The target was a SpoVG family protein from Bacillota.

Target sequence: MNRQQNAVRPSESPPMEIEVKIYRPSPKGPVLADASVTLNGCFAIRGVQVREGKNGPFISMPSRQVRGEYRDICFPCTREFKQSFDQAVLNAYRMELTQDMEQPPEEQLEQDGPALGGMTM

Starting nanobody, numbered sequentially along the chain: EVQLLESGGGLVQPGGSLRLSCAASGRTSSIFLMAWFRQAPGKERELVSEITNDGKTNYADSVKGRFTISRDNSKNTLYLQMNSLKPEDTAVYYCNAARRRRRSVFSYWGQGTLVTVSS

A model of the two together, with the target as the first chain:
């Protein structure tokens, strides 16, 4: 049975901002990094991981065990967003891995610290 | 925050040319990578071309020699010059940018602009 192709249309809604923070990046698996992802500056997902797979790194979402099976607690539910989400996390991992191997990021830049973090008391 | 706004899409005949633009606004100074992706009907979104902040480029094999990516840093604008267009180039084209701030990497997407190549 032949069907017309689904047309792809430009989105009418604002694109989602994806912020990724990488923790403990490693060039070797099975866990290559932990990540937190913040969507639109207002929804945080913790427990995201970059893991080593047979075809390269992949993104593992936080999950819980339900009746003996693991199920993702949250996940990109469209193909378009999954591609955007995974690309954002992988790009962040590769950037942080390079910075850790060459020069670590300067941690004192943009500290949102209390008065103790650099204020005279 | 970075906003990306694509323009330049439209209907063009095979063999024709189009130039896509992506204007970036907001915190653009720390963008280290910009790219064009496309999604044709019934297909996965695919990388078309990318350019780093220092001007290194990469192209999908299917567009090499026909498409040219460039970036005007003074205008914070990404371009894609598309020549010798074919019906298989029909897709929604998306602008993508990656920006770094401290320990965070931010990924931004535009809304897309439709390119239709048909006779």
């Amino acid at each position: 049975m032949n069907r017309q192709q689904n047309a792809v249309r430009p989105s009418e809604s604002p694109p989602m901002e994806i912020e990724v923070k990488i923790y403990r990046p490693s060039p070797k698996g099975p866990v290559l990094a932990d990540a937190s992802v913040t969507l639109n500056g207002c929804f945080a997902i913790r427990g995201v991981q970059v893991r080593e797979g047979k075809n390269g790194p992949f993104i593992s979402m936080p999950s819980r065990q339900v009746r003996g099976e693991y199920r993702d607690i949250c996940f990109p539910c469209t193909r378009e967003f999954k591609q955007s989400f995974d690309q954002a996390v992988l790009n962040a991992y590769r950037m942080e891995l390079t910075q850790d191997m060459e020069q670590p990021p300067e941690e004192q830049l943009e500290q949102d610290g209390p008065a103790l973090g650099g204020m005279t008391m | 925050e970075v906003q990306l706004l694509e323009s330049g899409g439209g209907l063009v005949q095979p063999g024709g040319s189009l130039r896509l633009s992506c204007a970036a606004s907001g915190r653009t100074s720390s963008i280290f990578l910009m790219a064009w992706f496309r999604q044709a009907p019934g297909k996965e979104r695919e990388l078309v071309s990318e350019i780093t902040n220092d001007g290194k480029t990469n192209y999908a094999d299917s567009v090499k020699g026909r498409f040219t990516i460039s970036r005007d840093n003074s205008k914070n604008t990404l371009y894609l010059q598309m020549n010798s267009l074919k019906p298989e180039d029909t897709a929604v084209y998306y602008c993508n940018a990656a920006r770094r701030r401290r320990r965070s990497v931010f990924s931004y997407w535009g809304q897309g602009t439709l390119v239709t190549v048909s006779s």

All structures and binding effects here were predicted from computer-generated interfaces, not measured.

## Step 1: positions 32, 100, 107 and 108

The starting nanobody, the first template, received tyrosine in place of Phe32, histidine in place of Arg100, glycine in place of Ser107 and phenylalanine in place of Tyr108. On the target, Phe32 had touched Met95, Arg100 had reached Met95, Glu96 and Gln99, Ser107 had met Ile18 and Ala88, and Tyr108 had leaned on Glu17.

Against the template, these substitutions were predicted to leave a far poorer binder. The variant could not be placed reliably, and no single change could be blamed.

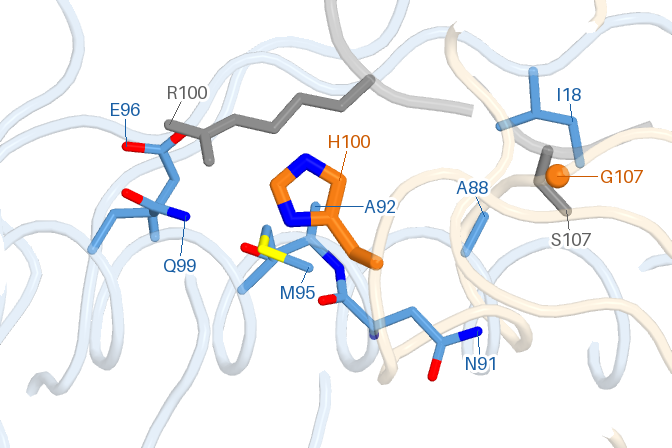
Binder His100 and Gly107 overlaid on the template's pose near target Ile18, Ala88 and Glu96, with old side chains gray, new ones orange and target residues blue. Here and below, any dashes link polar atoms that lie close in one sampled model; the description keeps to bonds found in a majority of the models.

## Step 2: position 102

Glutamine went in place of Arg102, a CDR3 residue that only grazed target Pro105, Glu107 and Glu110. Carrying it, the binder formed a predicted interaction far weaker than the template's. No dependable binding geometry emerged. Positive charge may have mattered near this acidic stretch, even without close contact.

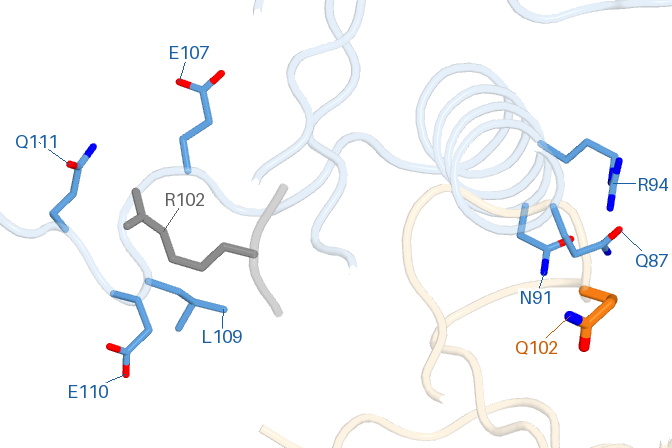
Glutamine in place of Arg102, overlaid on the template's pose near target Glu107, Leu109 and Glu110.

## Step 3: position 33

In CDR1, phenylalanine went in place of Leu33, which had brushed target Asn91. Following this substitution, the target was expected to be bound far better, and the variant became the template. Phe33 had no consistent partner, although binder Arg45 now packed against target Gln83. The contacts did not explain so large a gain.

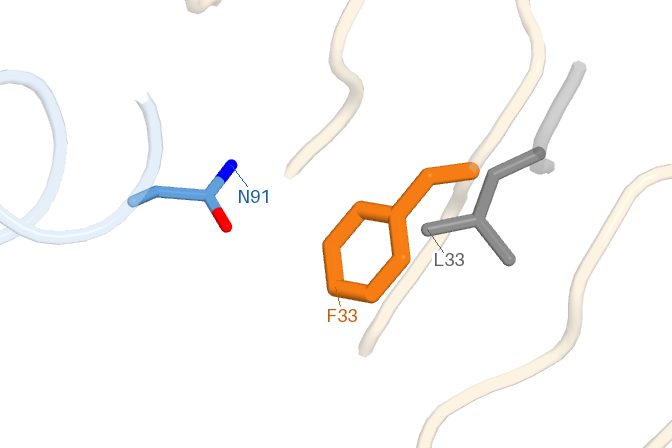
Phenylalanine in place of Leu33, with target Asn91.

## Step 4: position 100

Lysine was tried in place of Arg100, which formed a salt bridge with target Glu96. In this variant, modelled binding was about as strong as in the template, which was kept. The binder shifted, with Lys100 preserving the bridge, touching target Met95 and hydrogen-bonding to Gln99. Either long cationic side chain apparently served.

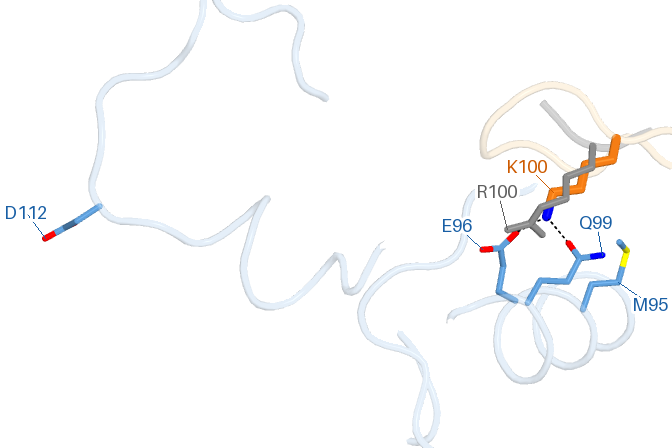
Lysine in place of Arg100, with target Met95, Glu96 and Gln99.

## Step 5: position 103

Asparagine went in place of Arg103, a CDR3 residue close to the like charge of target Lys21. Predicted binding suffered. Asn103 only skimmed target Val20 and Lys21, while binder Gln111 gained packing on target Ser11. Removing an apparent repulsion did not pay, perhaps because arginine suited the target's acidic surroundings.

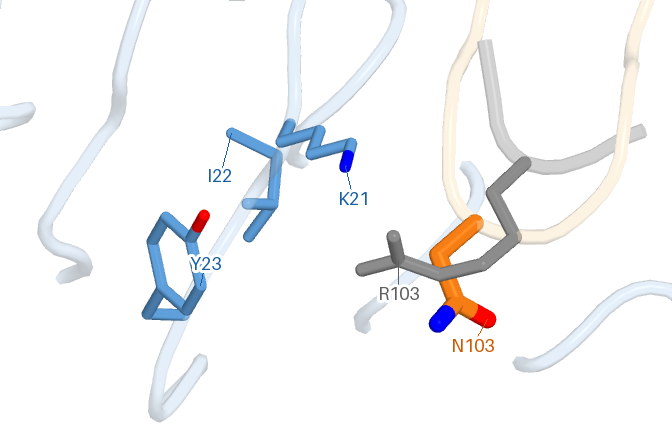
Asparagine in place of Arg103, with target Lys21, Ile22 and Tyr23.

## Step 6: position 103

Next came valine in place of Arg103, beside target Lys21. Against the template, this was predicted to make a much poorer binder. Val103 rested against Lys21, but a small nonpolar contact seemingly could not replace arginine's charge or reach.

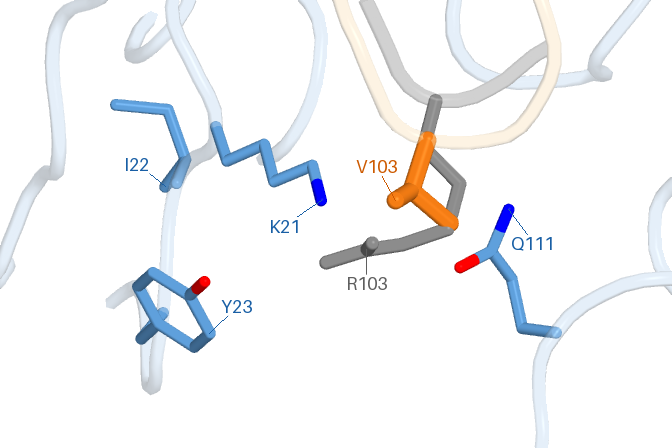
Valine in place of Arg103, with target Lys21, Tyr23 and Gln111.

## Step 7: position 102

Tyrosine went in place of Arg102, which lightly touched target Glu110. With tyrosine, the computed interaction was far weaker than the template's, and the binder's placement was uncertain. As with glutamine, the lost positive charge was a plausible cause.

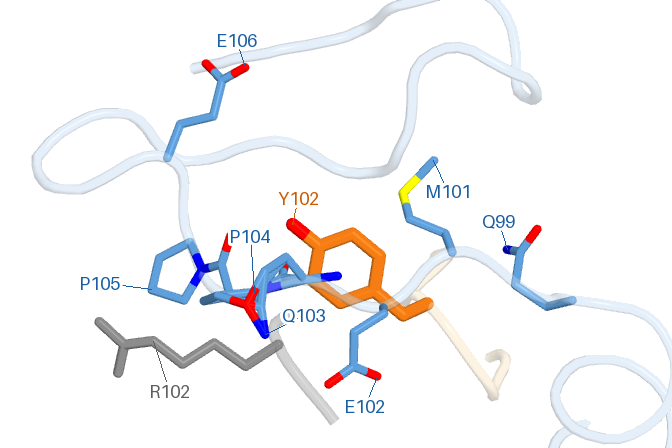
Tyrosine in place of Arg102, overlaid on the template's pose near target Gln99 and Met101 through Glu106.

## Step 8: position 103

Serine was put in place of Arg103, the neighbour of target Lys21. After this change, the target was expected to be bound far worse than by the template. The binder moved and Ser103 hydrogen-bonded to Lys21. Asparagine, valine and serine all fell short, suggesting that arginine offered more than its nearest contact revealed.

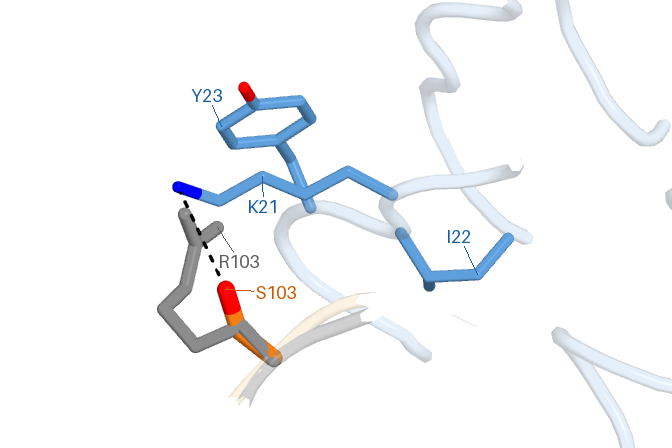
Serine in place of Arg103, with target Lys21, Ile22 and Tyr23.

## Step 9: positions 32, 54, 104 and 108

This step combined tryptophan in place of Phe32, glutamine in place of Asp54, tyrosine in place of Ser104 and histidine in place of Tyr108. Phe32 had touched target Met95, Asp54 had no regular partner, and Ser104 and Tyr108 had hydrogen-bonded to target Glu19 and Glu17, respectively.

In this variant, predicted binding was far weaker than in the template, with no trustworthy structure. Crowding at position 104 was one possibility, but nothing isolated it.

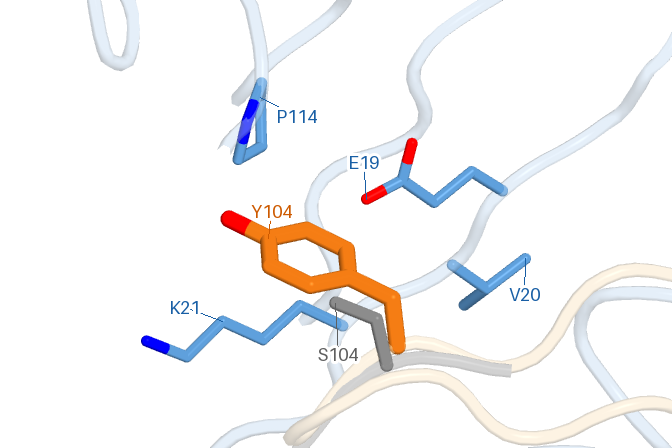
Tyrosine in place of Ser104, with target Glu19, Val20 and Lys21.

## Step 10: positions 30, 100, 103 and 107

The binder received glycine in place of Ser30, lysine in place of Arg100, glycine in place of Arg103 and asparagine in place of Ser107. Ser30 had no lasting contact. On the target, Arg100 had paired with Glu96, Arg103 lay near Lys21, and Ser107 met Ile18 and Ala88.

Modelled binding suffered badly. In a shifted arrangement, Lys100 kept its bridge and Asn107 added hydrogen bonds to target Asn91 and the Ala88 backbone, while binder Arg45 lost its packing on target Gln83. Given the single substitutions, losing Arg103 was a likely contributor.

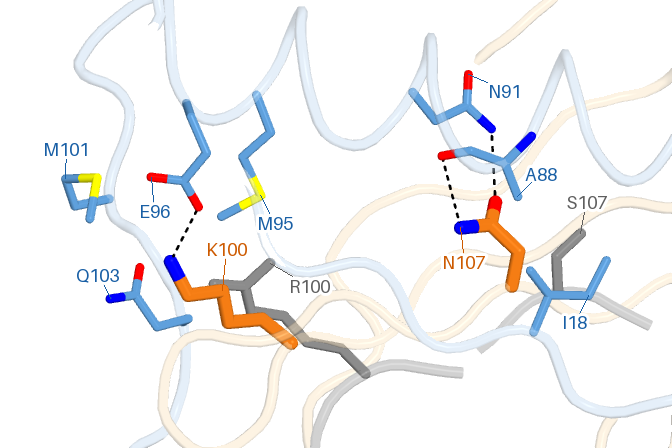
Asparagine in place of Ser107 and lysine in place of Arg100, with target Ala88, Asn91 and Glu96.

## Step 11: positions 54, 58, 100 and 107

Arginine went in place of Asp54, lysine in place of both Asn58 and Arg100, and phenylalanine in place of Ser107. Asp54 and Asn58, in CDR2, had no stable contacts. Arg100 had bridged to target Glu96, while Ser107 touched target Ala88 and paired with the Ile18 backbone.

Against the template, the set was predicted to give a better binder, and all four were carried forward. Phe107 kept the backbone pairing and packed against target Val20, Ala88, Asn91 and Ala92. The binder shifted, leaving Lys100 without a steady partner and costing Arg45 its backbone hydrogen bond to target Gln83. The ring plausibly filled a largely nonpolar space between strand and helix, though the added positive charge could also have helped.

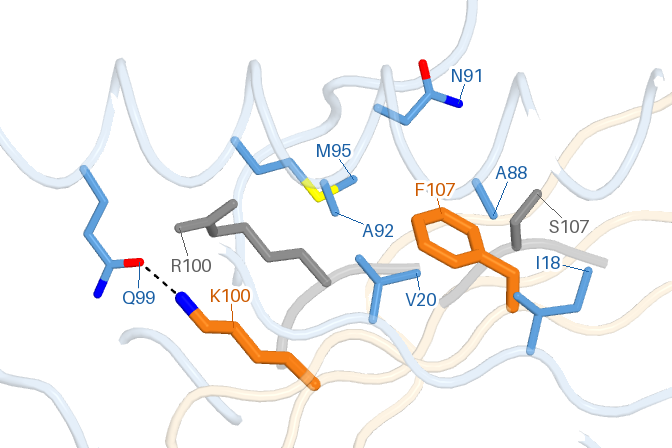
Phenylalanine in place of Ser107 and lysine in place of Arg100, with target Val20, Ala88, Ala92 and Met95.

## Step 12: position 32

Tyrosine was tried alone in place of Phe32, which lay against target Met95. Carrying it, the binder formed a weaker predicted interaction than the new template. Tyr32 still touched Met95, so the contacts offered no clear cause. The hydroxyl may have been costly to bury.

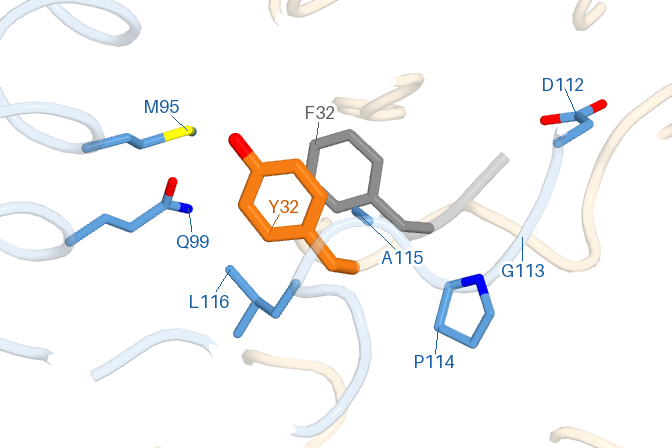
Tyrosine in place of Phe32, with target Met95, Gln99 and Pro114.

## Step 13: position 106

Isoleucine went in place of Phe106, which lay across target Glu17 and Glu19. Following this substitution, the target was expected to be bound better, and the variant became the template.

Ile106 kept the same partners, but the binder resettled. Its Phe33 reached target Met95, and the backbones of its Lys43 and Arg45 hydrogen-bonded to target Arg79 and Gln83, while Tyr108 lost its hydrogen bond to target Glu17. Beta-branched residues favor extended backbones, so isoleucine may have steadied the pairing of CDR3 with the target's strand.

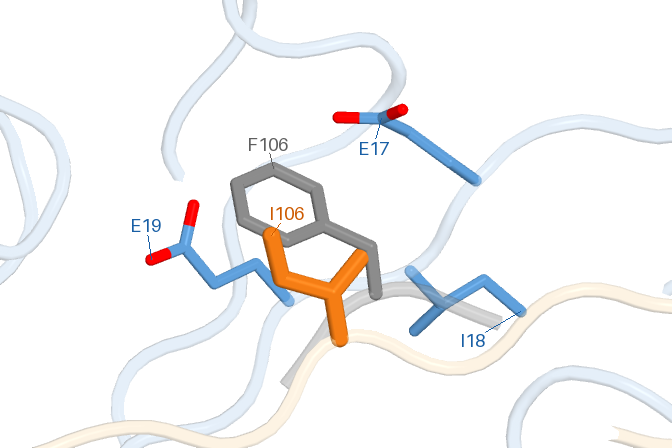
Isoleucine in place of Phe106, with target Glu17, Ile18 and Glu19.

## Step 14: position 33

Leucine returned in place of Phe33, which by now touched target Met95 and Met101. In this variant, computed binding was weaker than in the template. Leu33 scarcely reached Met95, binder Phe32 lost target Met101, and the backbone hydrogen bonds gained in step 13 disappeared. The larger ring probably covered the methionines better.

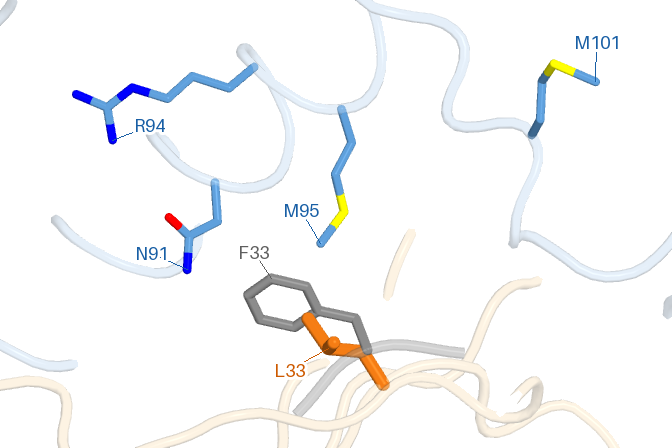
Leucine in place of Phe33, with target Met95 and Met101.

## Step 15: position 101

Histidine went in place of Arg101, a CDR3 residue that formed salt bridges with target Glu19 and Glu110 and touched Asp112. Predicted binding suffered greatly. His101 only brushed Glu19, and the shifted binder lost the packing of Lys100 on target Gln103 and of Ser104 on target Lys21. Shorter and mostly neutral, histidine presumably could not link those acidic groups.

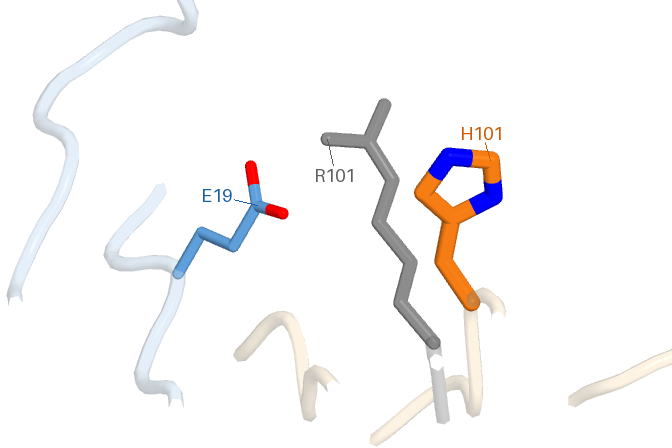
Histidine in place of Arg101 near target Glu19, with the template overlaid on the variant's pose.

## Step 16: positions 30, 32, 103 and 107

This variant had glycine in place of Ser30, arginine in place of Phe32, valine in place of Arg103 and asparagine in place of Phe107. On the target, Ser30 had grazed Pro104, Phe32 had covered Met95 and Met101 through Gln103, Arg103 had met Lys21 and Asp112, and Phe107 had sat between Val20 and the helix.

Against the template, it was predicted to be a far poorer binder. Arg32 and Val103 kept most of the earlier contacts. Asn107 held on to target Ile18 and Ala88 but lost Val20, Asn91, Ala92 and Met95. That loss probably hurt, though Val103 had already been costly alone.

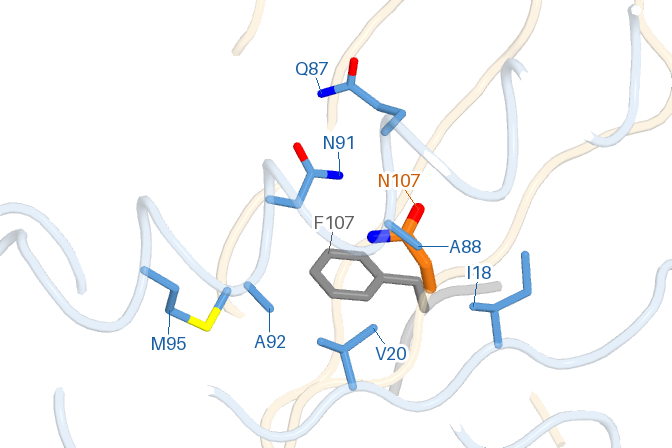
Asparagine in place of Phe107, with target Ile18, Val20, Ala88 and Ala92.

## Step 17: position 106

Lysine went in place of Ile106, which rested on target Glu17 and Glu19. With lysine, the modelled interaction was far weaker than the template's. Lys106 kept those contacts and even formed a salt bridge with Glu17, but among other changes, binder Arg54 lost its bridge to target Glu102. Strand preference and shape may have mattered more here than an ion pair.

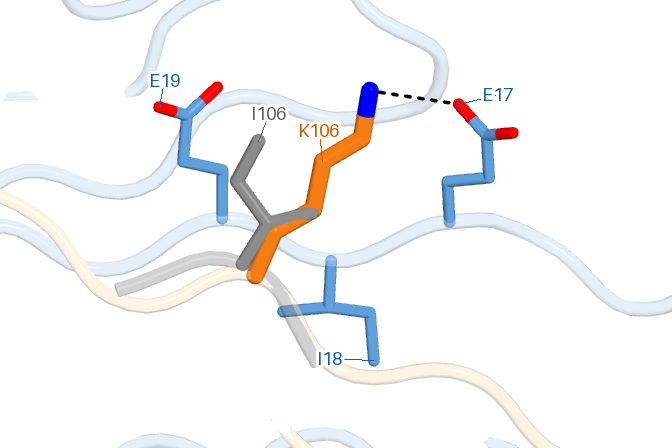
Lysine in place of Ile106, with target Glu17, Ile18 and Glu19.

## Step 18: positions 33, 50, 58 and 101

The substitutions were glycine in place of Phe33, glutamine in place of Glu50, tyrosine in place of Lys58 and methionine in place of Arg101. Phe33 had covered target Met95 and Met101, Glu50 had paired with target Arg94 with Lys58 nearby, and Arg101 had bridged target Glu19 and Glu110.

Predicted binding suffered heavily, and no reliable complex emerged. Earlier steps pointed to the loss of Phe33 and Arg101, but the contributions could not be separated.

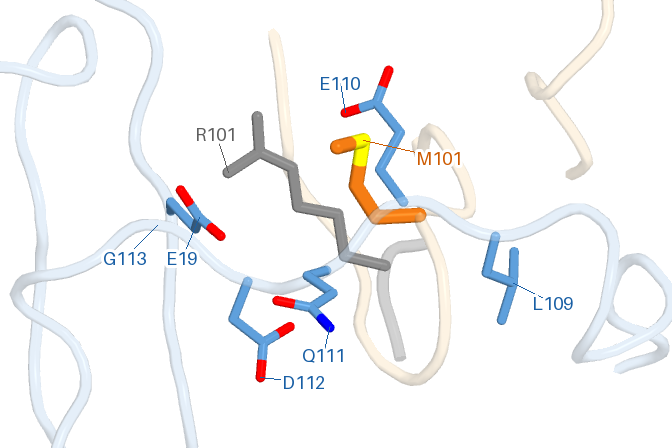
Methionine in place of Arg101, overlaid on the template's pose near target Glu19, Glu110 and Asp112.

## Step 19: position 33

Valine went in place of Phe33, the ring against target Met95 and Met101. Following this change, the target was expected to be bound worse than by the template. Val33 retained only Met101 and, like leucine, seemed too small to span the patch.

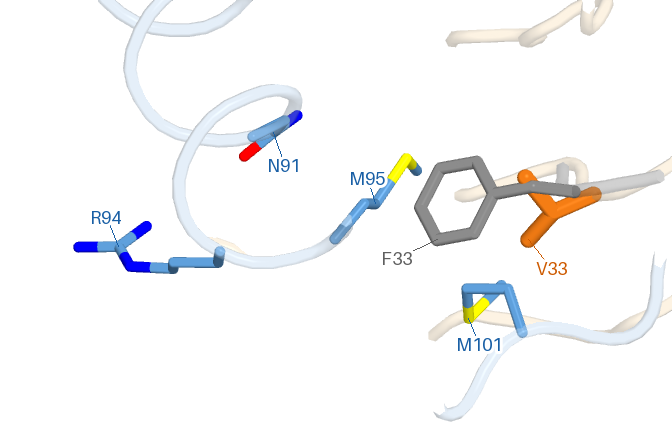
Valine in place of Phe33, with target Met95 and Met101.

## What the predictions favor

The best design was the template from step 13, predicted to bind far better than the starting nanobody, with a confidently modelled interface. It carried Phe33, Arg54, Lys58, Lys100, Ile106 and Phe107.

Final sequence: EVQLLESGGGLVQPGGSLRLSCAASGRTSSIFFMAWFRQAPGKERELVSEITNRGKTKYADSVKGRFTISRDNSKNTLYLQMNSLKPEDTAVYYCNAARKRRRSVIFYWGQGTLVTVSS

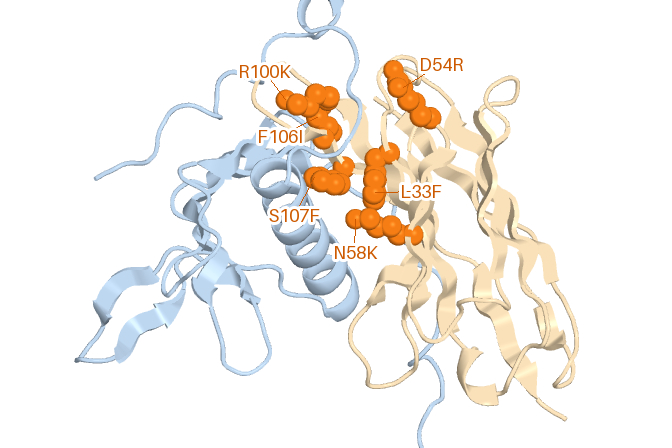
The whole final complex, with the target pale blue, the binder pale orange and side chains that differ from the start as orange spheres.

The predictions favored a CDR3 paired with the target's strand, with binder Val105 and Phe107 bonded backbone to backbone with target Val20 and Ile18. At binder position 106, isoleucine did better than phenylalanine and far better than lysine. At 107, phenylalanine reached across to the target's helix, although its benefit was never isolated. Framework Arg45 and Trp109 met that helix around Gln83, Ser84 and Gln87, but were not varied.

In CDR1, the preference was for phenylalanine at both 32 and 33, against target Met95 and Met101. An added hydroxyl at 32 or a smaller aliphatic side chain at 33 weakened predicted binding.

Near target Glu19 and the acidic tail, including Glu106, Glu110 and Asp112, the models favored arginine at binder positions 101, 102 and 103, while 100 accepted lysine too. Binder Arg54 ended up paired with target Glu102, but arrived only as part of a group.

The changes to avoid were neutralizing the arginines at 101 to 103, shrinking the ring at 33, and judging charges by their nearest neighbour alone. Relieving an apparent repulsion at 103 and adding a salt bridge at 106 both lowered predicted binding.